Engineer: Which surface of the target, a bacterial serine acetyltransferase, does this nanobody cover?

The target sequence is: MVESITKPIVSATEADWSREKPSNWWEPSRQLLKSIRNYQKWQQQGGIFGYFLCRWNIIQYRFWSVVTATDIPLNCQIQGGLVLPHPNGIVIHPSASIGPNCMIFQQVTIVADVKIGGHVDIGAGAKIIRSVTIGDHALIGANAVVICDVPPGATAVGIPAKIIEKKTPKV

The starting nanobody is: DVQLQESGGGLVQAGGSLRLSCAASGSILSFFGVGWWRQAPGKEREFVARINIRGDIALADSVKGRFTISIDSAENTLALQMNRLKPEDTAVYYCFAANSDYYWGQGTQVTVSS

Here is the predicted structure of the unmutated complex.
């Protein structure tokens, strides 16, 4: 009998950039993120080379955005280590901030001024539709409609989402 | 409709070890997240450990280095190995699973004597 889990404990504060690294050319979600990361890097550099590399990454970004059917803006505020197992239909407002090492499934909507911590797992179809804060290590269940803050380590499920840690179970 | 059943709780001296198990009526690997929570007398329930559908592990700071969470896919069980137990670890431990909804087990008592 063998343990099925060998992955290290995921940090909420230190980005693991290997989570975004494409292993081959046809990894659309990782290529999309790479184009965004490179765009932001060259935009800060400036100069003649910065200008051309910036524009090259815009072309790459437009291509991969179509392939993934994803709306993650070039000026997003997303820290490293983001995993998009199925990027289709993800929409993220540019004013939203997302900490390191998050995982976001398909059909997730994140509106303006949402603040998401590190290592937050967001299930397919979740709608974060108010300016809320989602704490480190939170888990957002599939199809949850989040309209209230989610404390660190808490789980939010349902429509509207209920915060599990606020219920006292029977003893 | 999903049933979670904890086992392995009991009384142990400080510094000792316990292994909790949680059996699920459905496939434990099908949940977006599975894990353990605990509630000490007079306190709110607190997060202990979780594994997500990708296999990523999160641990509460209070148990880092002492507790290990794992899934046995062959037996369809979630396990929590608790080492170097302290009296502060005394609580009812609950198995937890979530996807679009959430499920709790009935809890198992862990008591750590000084």
């Amino acid at each position: 009998m063998v343990e099925s889990i060998t992955k290290p404990i995921v940090s909420a504060t230190e980005a693991d950039w290997s989570r975004e690294k494409p292993s081959n050319w046809w990894e659309p979600s990782r290529q999309l993120l790479k184009s965004i990361r490179n765009y932001q890097k060259w935009q800060q550099q400036g100069g003649i080379f910065g200008y051309f590399l910036c524009r090259w990454n815009i072309i790459q970004y437009r291509f991969w955005s179509v392939v993934t059917a994803t709306d993650i803006p070039l000026n997003c505020q997303i820290q490293g280590g983001l995993v998009l197992p199925h990027p289709n239909g993800i929409v993220i407002h540019p004013s939203a901030s997302i900490g390191p090492n998050c995982m976001i499934f398909q059909q997730v909507t994140i509106v303006a001024d949402v603040k998401i911590g590190g290592h937050v797992d967001i299930g397919a179809g979740a709608k974060i539709i108010r300016s809320v804060t989602i704490g480190d290590h939170a888990l957002i269940g599939a199809n949850a409609v989040v309209i209230c803050d989610v404390p660190p380590g808490a789980t939010a499920v349902g429509i509207p989402a209920k915060i599990i840690e606020k219920k006292t179970p029977k003893v | 409709d999903v049933q979670l059943q904890e086992s392995g709780g009991g009384l142990v001296q400080a510094g000792g070890s316990l292994r909790l198990s949680c059996a699920a009526s459905g496939s434990i690997l099908s949940f977006f997240g599975v894990g353990w929570w605990r509630q000490a007398p007079g306190k709110e329930r607190e997060f202990v450990a979780r594994i997500n559908i990708r296999g990523d592990i999160a641990l509460a700071d209070s148990v880092k280095g002492r507790f290990t969470i794992s899934i046995d896919s062959a037996e369809n069980t979630l396990a929590l190995q608790m080492n170097r137990l302290k009296p502060e670890d005394t609580a009812v431990y609950y198995c937890f699973a979530a996807n679009s909804d959430y499920y709790w087990g009935q809890g198992t008592q862990v008591t750590v004597s000084s």

Analyst: It covers a run of loops from target Met103 to Lys167, plus an N-terminal stretch around Ile9. Both chains are numbered sequentially, without an antibody scheme. All structures and binding effects here are computed predictions, not laboratory measurements.

Engineer: The first mutant has G33A and Y102F. Gly33 in CDR1 grazes target Leu139, while Tyr102 in CDR3 rests on target Val157 and Ile164 and hydrogen-bonds to Lys167. What happens?

Analyst: The pair is predicted to boost binding and becomes the working design. Ala33 packs against Leu139, and Phe102 gives up the hydrogen bond but adds target Thr155. Binder Arg50 gains backbone bonds to the target, while binder Phe96 loses contacts. Snugger nonpolar packing may explain the gain, though neither edit is isolated.

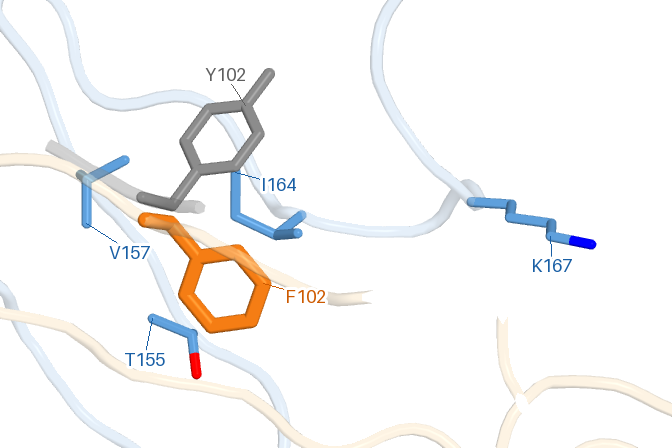
Y102F, with the old side chain gray, the new one orange, and target Thr155, Val157, Ile164 and Lys167 blue. Only one of the repeated predictions is pictured each time, with dashes for its possible hydrogen bonds; the text counts only contacts that most of the models share.

Engineer: What about L29S and N99D? Leu29 in CDR1 has no lasting contact, and Asn99 in CDR3 bonds backbone to backbone with target Ala142.

Analyst: This mutant scores above the working design and replaces it. Ser29 stays clear and Asp99 keeps the backbone bond, so the contacts don't explain why.

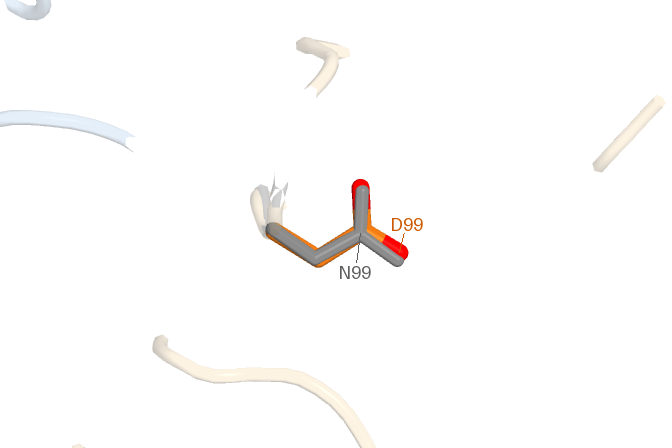
N99D, with no target residue close enough to draw.

Engineer: Next come F32T and L59V. Phe32 in CDR1 lies across target Met103, Phe105, Asp121, Ile122, Gly123 and Leu139. Leu59 in CDR2 touches target Ile9.

Analyst: That is a large predicted loss, with no reliable placement of the binder. Both side chains shrink, and threonine probably cannot cover the ring's broad footprint.

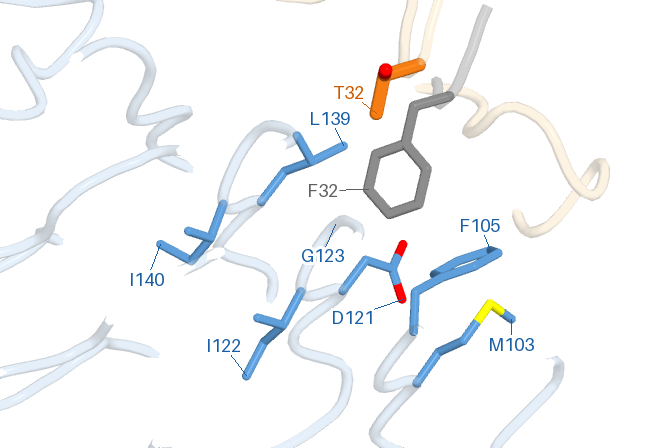
F32T amid target Met103, Phe105, Asp121 and Leu139.

Engineer: Suppose F32M changes that same ring, alongside A58S in CDR2, where alanine meets target His137?

Analyst: Binding is predicted to diminish. Met32 retains much of the patch and reaches target Gly141, but misses Met103 and Phe105, while Ser58 only brushes target His119 and His137. A flexible chain may fill this site less well than a flat ring.

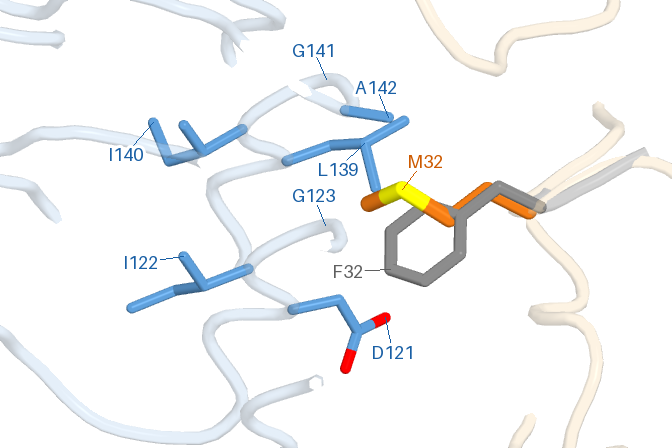
F32M beside target Asp121, Ile122, Leu139 and Gly141.

Engineer: How do R50L and F102N fare? Arg50 in CDR2 bonds to the backbone of target His119, His137 and Ala138, forms a salt bridge with Asp121 and leans on Leu139. Phe102 covers target Thr155, Val157 and Ile164.

Analyst: They score far below the working design, and no dependable pose emerges. Leucine cannot supply arginine's polar network, and asparagine offers little nonpolar surface, so either could be responsible.

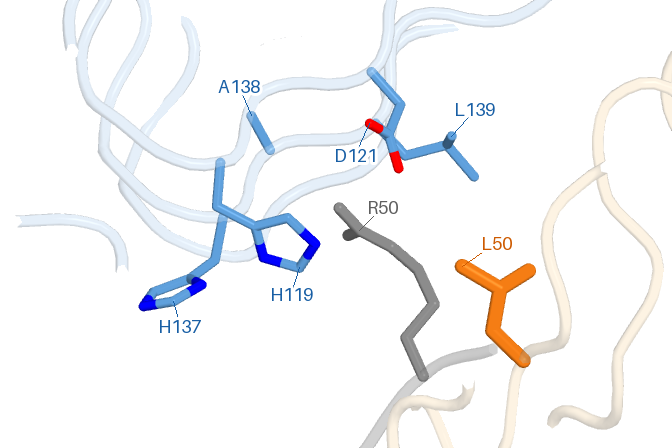
R50L near target His119, Asp121, His137 and Ala138.

Engineer: Then L59K and D101Y? Leu59 sits on target Ile9, and Asp101 in CDR3 skims target Val157.

Analyst: The result is a predicted loss. Both new residues keep those contacts, but binder Ser100 leaves target Ala142, perhaps because CDR3 settles differently.

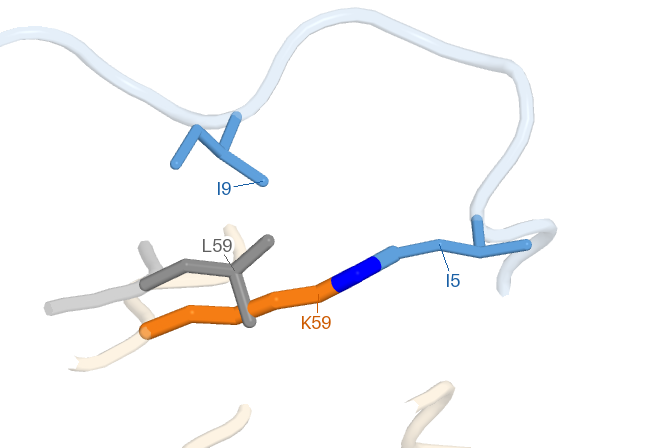
L59K with target Ile5 and Ile9.

Engineer: Another mutant pairs F32T, at the ring spanning target Met103 to Leu139, with F102Y, at the ring over target Val157.

Analyst: It is predicted to diminish binding sharply, leaving the pose uncertain. Tyr102 is compatible with the starting complex, so suspicion falls on Thr32, which appears in both mutants carrying F32T with the same result.

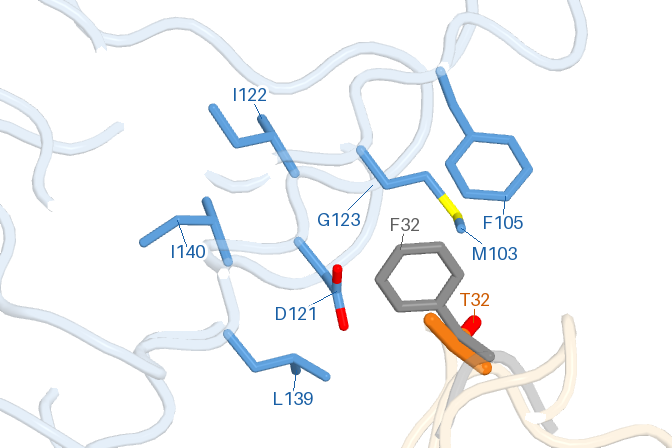
F32T with target Met103, Phe105, Ile122 and Leu139.

Engineer: And A58N with D99L? Ala58 contacts target His137, and Asp99 holds the backbone bond to target Ala142.

Analyst: The predicted loss is large, with no trustworthy pose. Asparagine might crowd His137, or leucine might reshape CDR3, but the two can't be separated.

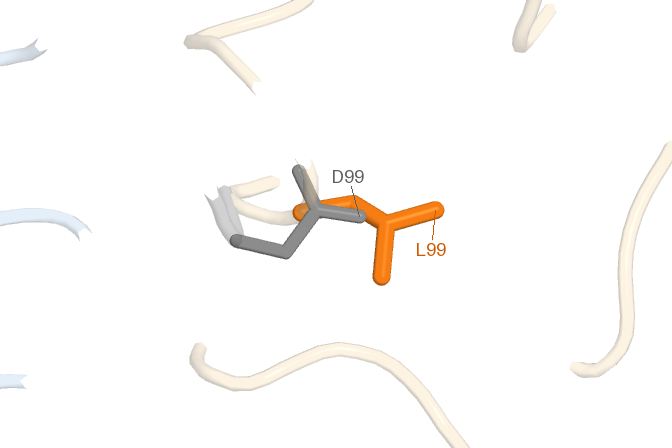
D99L laid onto the earlier design's pose, with no target residue near enough to draw.

Engineer: Consider R50E and F96M. Arg50 pairs with target Asp121 and nearby backbone, while Phe96 in CDR3 hardly reaches target Leu139.

Analyst: This one scores far below the working design and finds no convincing position. Glutamate would likely repel Asp121, and it cannot donate hydrogen bonds to backbone carbonyls.

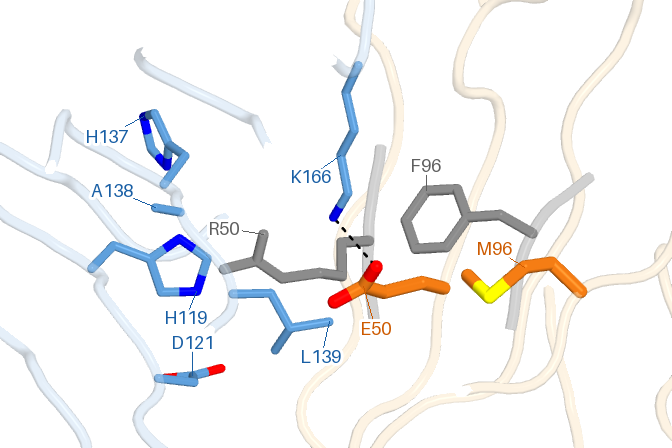
R50E and F96M with target His119, Asp121, His137 and Leu139.

Engineer: What follows from F32Y and N52F? Phe32 and CDR2's Asn52 both touch target Met103 and Asp121, and Asn52 hydrogen-bonds to the latter.

Analyst: A steep predicted loss, without a credible pose. Both edits add bulk to one spot, which may overcrowd it, and phenylalanine cannot keep the hydrogen bond.

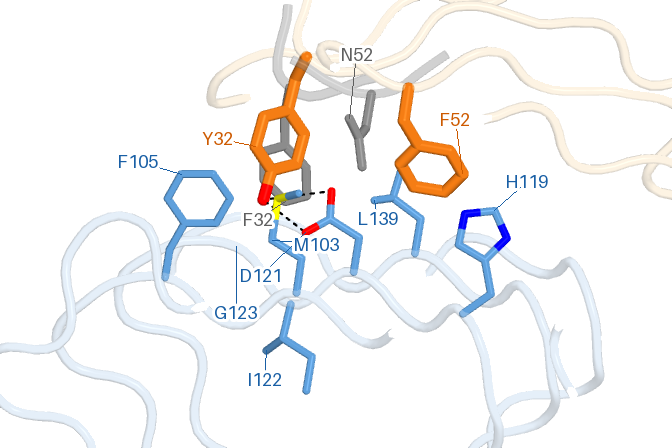
F32Y and N52F around target Met103, Phe105 and Asp121.

Engineer: Take D56T and S100L. Asp56 in CDR2 touches target Val10 and forms a salt bridge with Arg19. Ser100 in CDR3 rests against target Ala142.

Analyst: Binding is predicted to diminish greatly, and the binder's placement is unresolved. Threonine lacks the charge to pair with Arg19, and leucine may be too big beside Ala142.

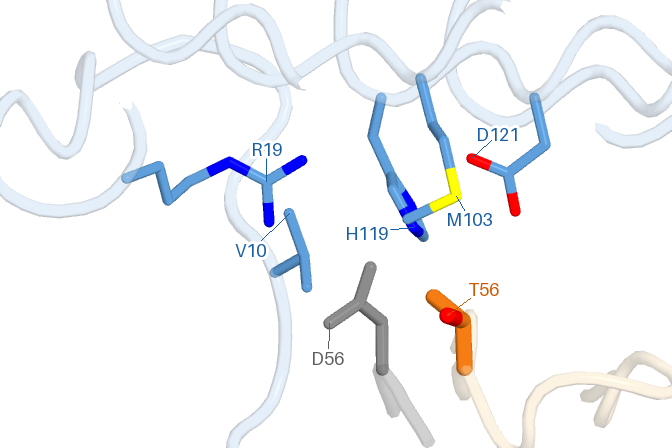
D56T near target Val10 and Arg19.

Engineer: What of I53W and R54M in CDR2? Ile53 meets target Phe105. Arg54 touches target Val83 and Met103, close to the like charges of Arg19 and Arg30.

Analyst: The mutant scores far below the working design. Trp53 still meets Phe105, and Met54 touches target Pro85 and Met103 while its backbone bonds to Lys7. Binder Arg50 loses its bond to target Ala138. Removing repulsion should help, so tryptophan's bulk is a plausible but unproven cause.

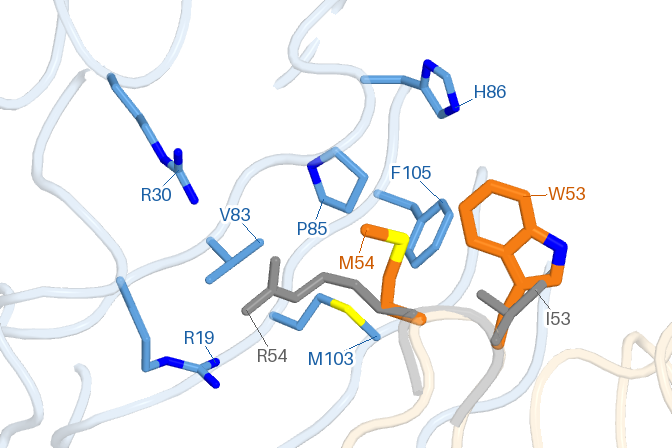
I53W and R54M among target Arg19, Arg30, Pro85, Met103 and Phe105.

Engineer: Now F32Y comes with A98G. Phe32 has its broad patch around target Met103, and Ala98 in CDR3 just grazes target Leu139.

Analyst: That brings a heavy predicted loss. The binder shifts, Tyr32 keeps only Leu139, Gly98 has no stable contact, and binder Arg50 loses its salt bridge to target Asp121. The site may lack room for a hydroxyl, though glycine could also loosen CDR3.

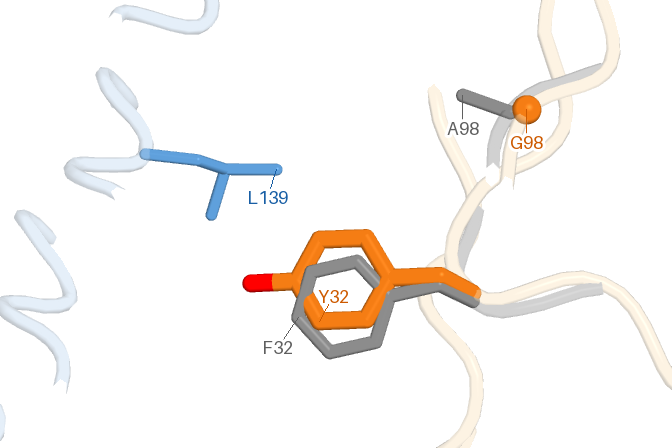
F32Y and A98G with target Leu139, the old binder laid onto the new pose.

Engineer: How about L59I and F102W? Leu59 contacts target Ile9, and Phe102 contacts target Thr155, Val157 and Ile164.

Analyst: Together they are predicted to diminish binding substantially. Ile59 keeps Ile9, but Trp102 misses Thr155, and binder Ser100 parts from target Ala142. The larger ring may displace CDR3.

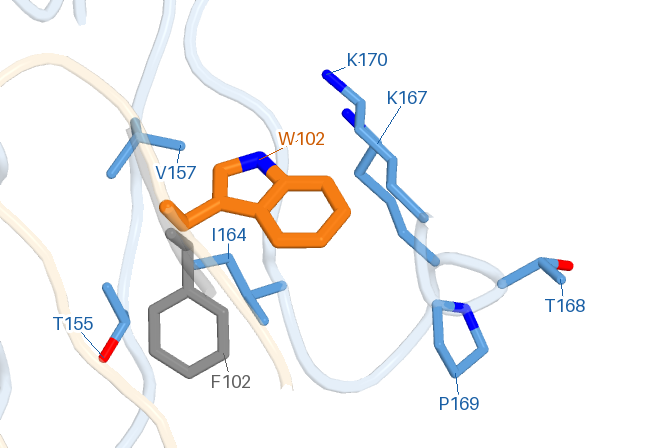
F102W beside target Thr155, Val157, Ile164 and Lys167.

Engineer: And A33N with F102R? Ala33 sits against target Leu139, and Phe102 is on the patch around target Val157.

Analyst: They score far below the working design. Asn33 keeps Leu139 and gains a hydrogen bond to target Asp121, while Arg102 holds target Val157 and Ile164 but not Thr155. Burying polar groups against nonpolar surfaces probably costs more than the bond returns.

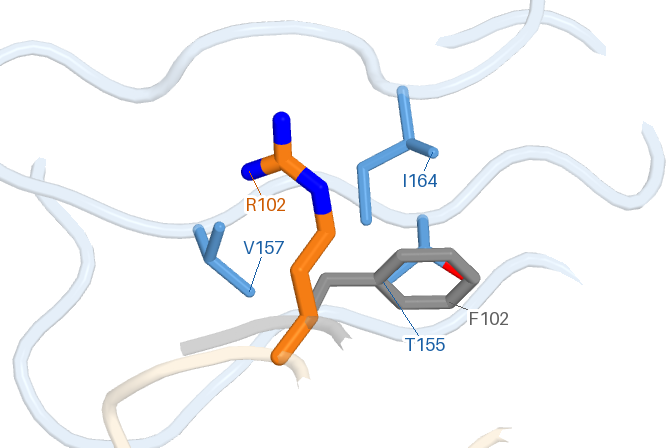
F102R with target Thr155, Val157 and Ile164.

Engineer: What do R50Y and I57T do? Arg50 has its network around target Asp121. Ile57 in CDR2 packs against target Lys7 and Ile9 and bonds backbone to backbone with Val10.

Analyst: They give a large predicted loss. Tyr50 hydrogen-bonds to Asp121 but forfeits the salt bridge and backbone bonds. Thr57 adds bonds to the backbone of target Lys7 and Pro8 but loses Ile9. The new bonds apparently cannot replace the lost charge pairing and packing.

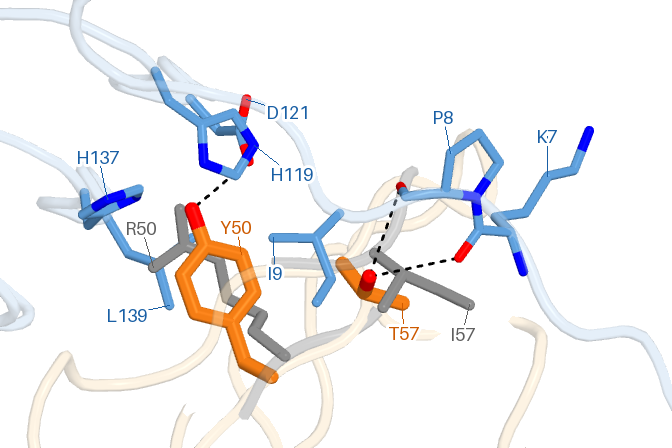
R50Y and I57T with target Lys7, Pro8, Ile9, His119 and Asp121.

Engineer: Then there are R54N and G55N in CDR2. Arg54 lies on target Val83 and Met103 near Arg19 and Arg30, and Gly55 scarcely touches target Lys7.

Analyst: This is a predicted gain, and it becomes the working design. Asn54 keeps Met103 and bonds to Lys7 through its backbone, Asn55 packs against Lys7, and binder Asp56 gains a salt bridge to it. Relief of repulsion may contribute, but the mutant with Met54 also sheds that charge and scores far lower, so neutrality alone is no guarantee.

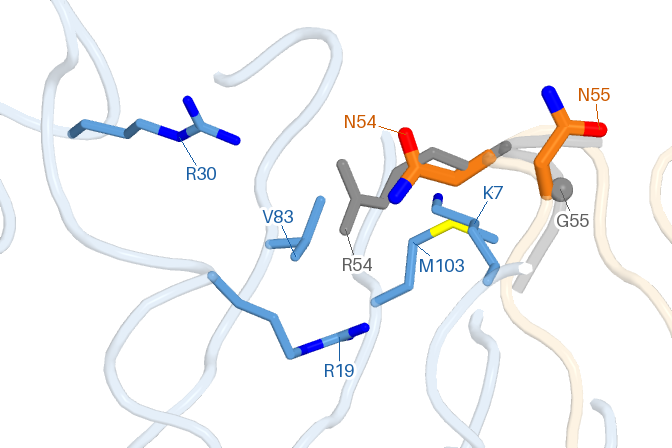
R54N and G55N near target Lys7, Arg19, Arg30 and Met103.

Engineer: Which design is best overall?

Analyst: That last one, carrying L29S, G33A, R54N, G55N, N99D and Y102F. It scores far above the start, with a confidently modelled interface.

Its sequence is: DVQLQESGGGLVQAGGSLRLSCAASGSISSFFAVGWWRQAPGKEREFVARININNDIALADSVKGRFTISIDSAENTLALQMNRLKPEDTAVYYCFAADSDFYWGQGTQVTVSS

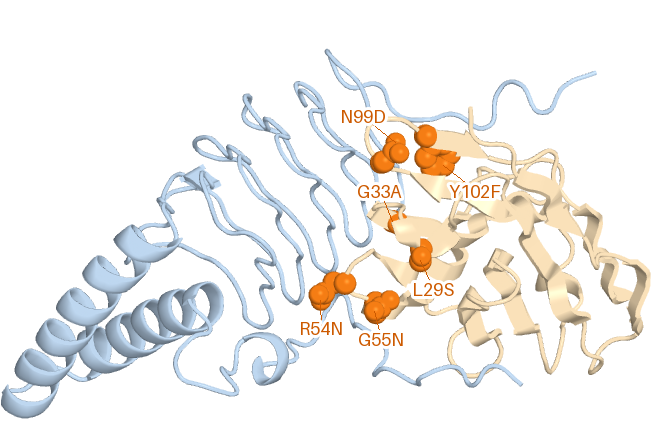
The final complex, target pale blue and binder pale orange, with side chains that differ from the start as orange spheres.

Engineer: So what does this target want from a binder?

Analyst: Edits come in pairs, so individual preferences are inferences. The predictions favor plain aromatic rings at binder Phe32, over target Met103, Phe105 and Leu139, and at Phe102, over target Thr155, Val157 and Ile164, with a small nonpolar Ala33 against Leu139. They favor binder Arg50 and Asn52 engaging target Asp121, acidic Asp56 between target Lys7 and Arg19, and nonpolar Ile57 and Leu59 on target Ile9. Asparagines at binder positions 54 and 55 appear to suit the basic surface around Lys7.

They argue against replacing Phe32 or Arg50, putting a charged, small polar or oversized side chain at 102, enlarging 52 or 53, and trading nonpolar packing for an extra hydrogen bond.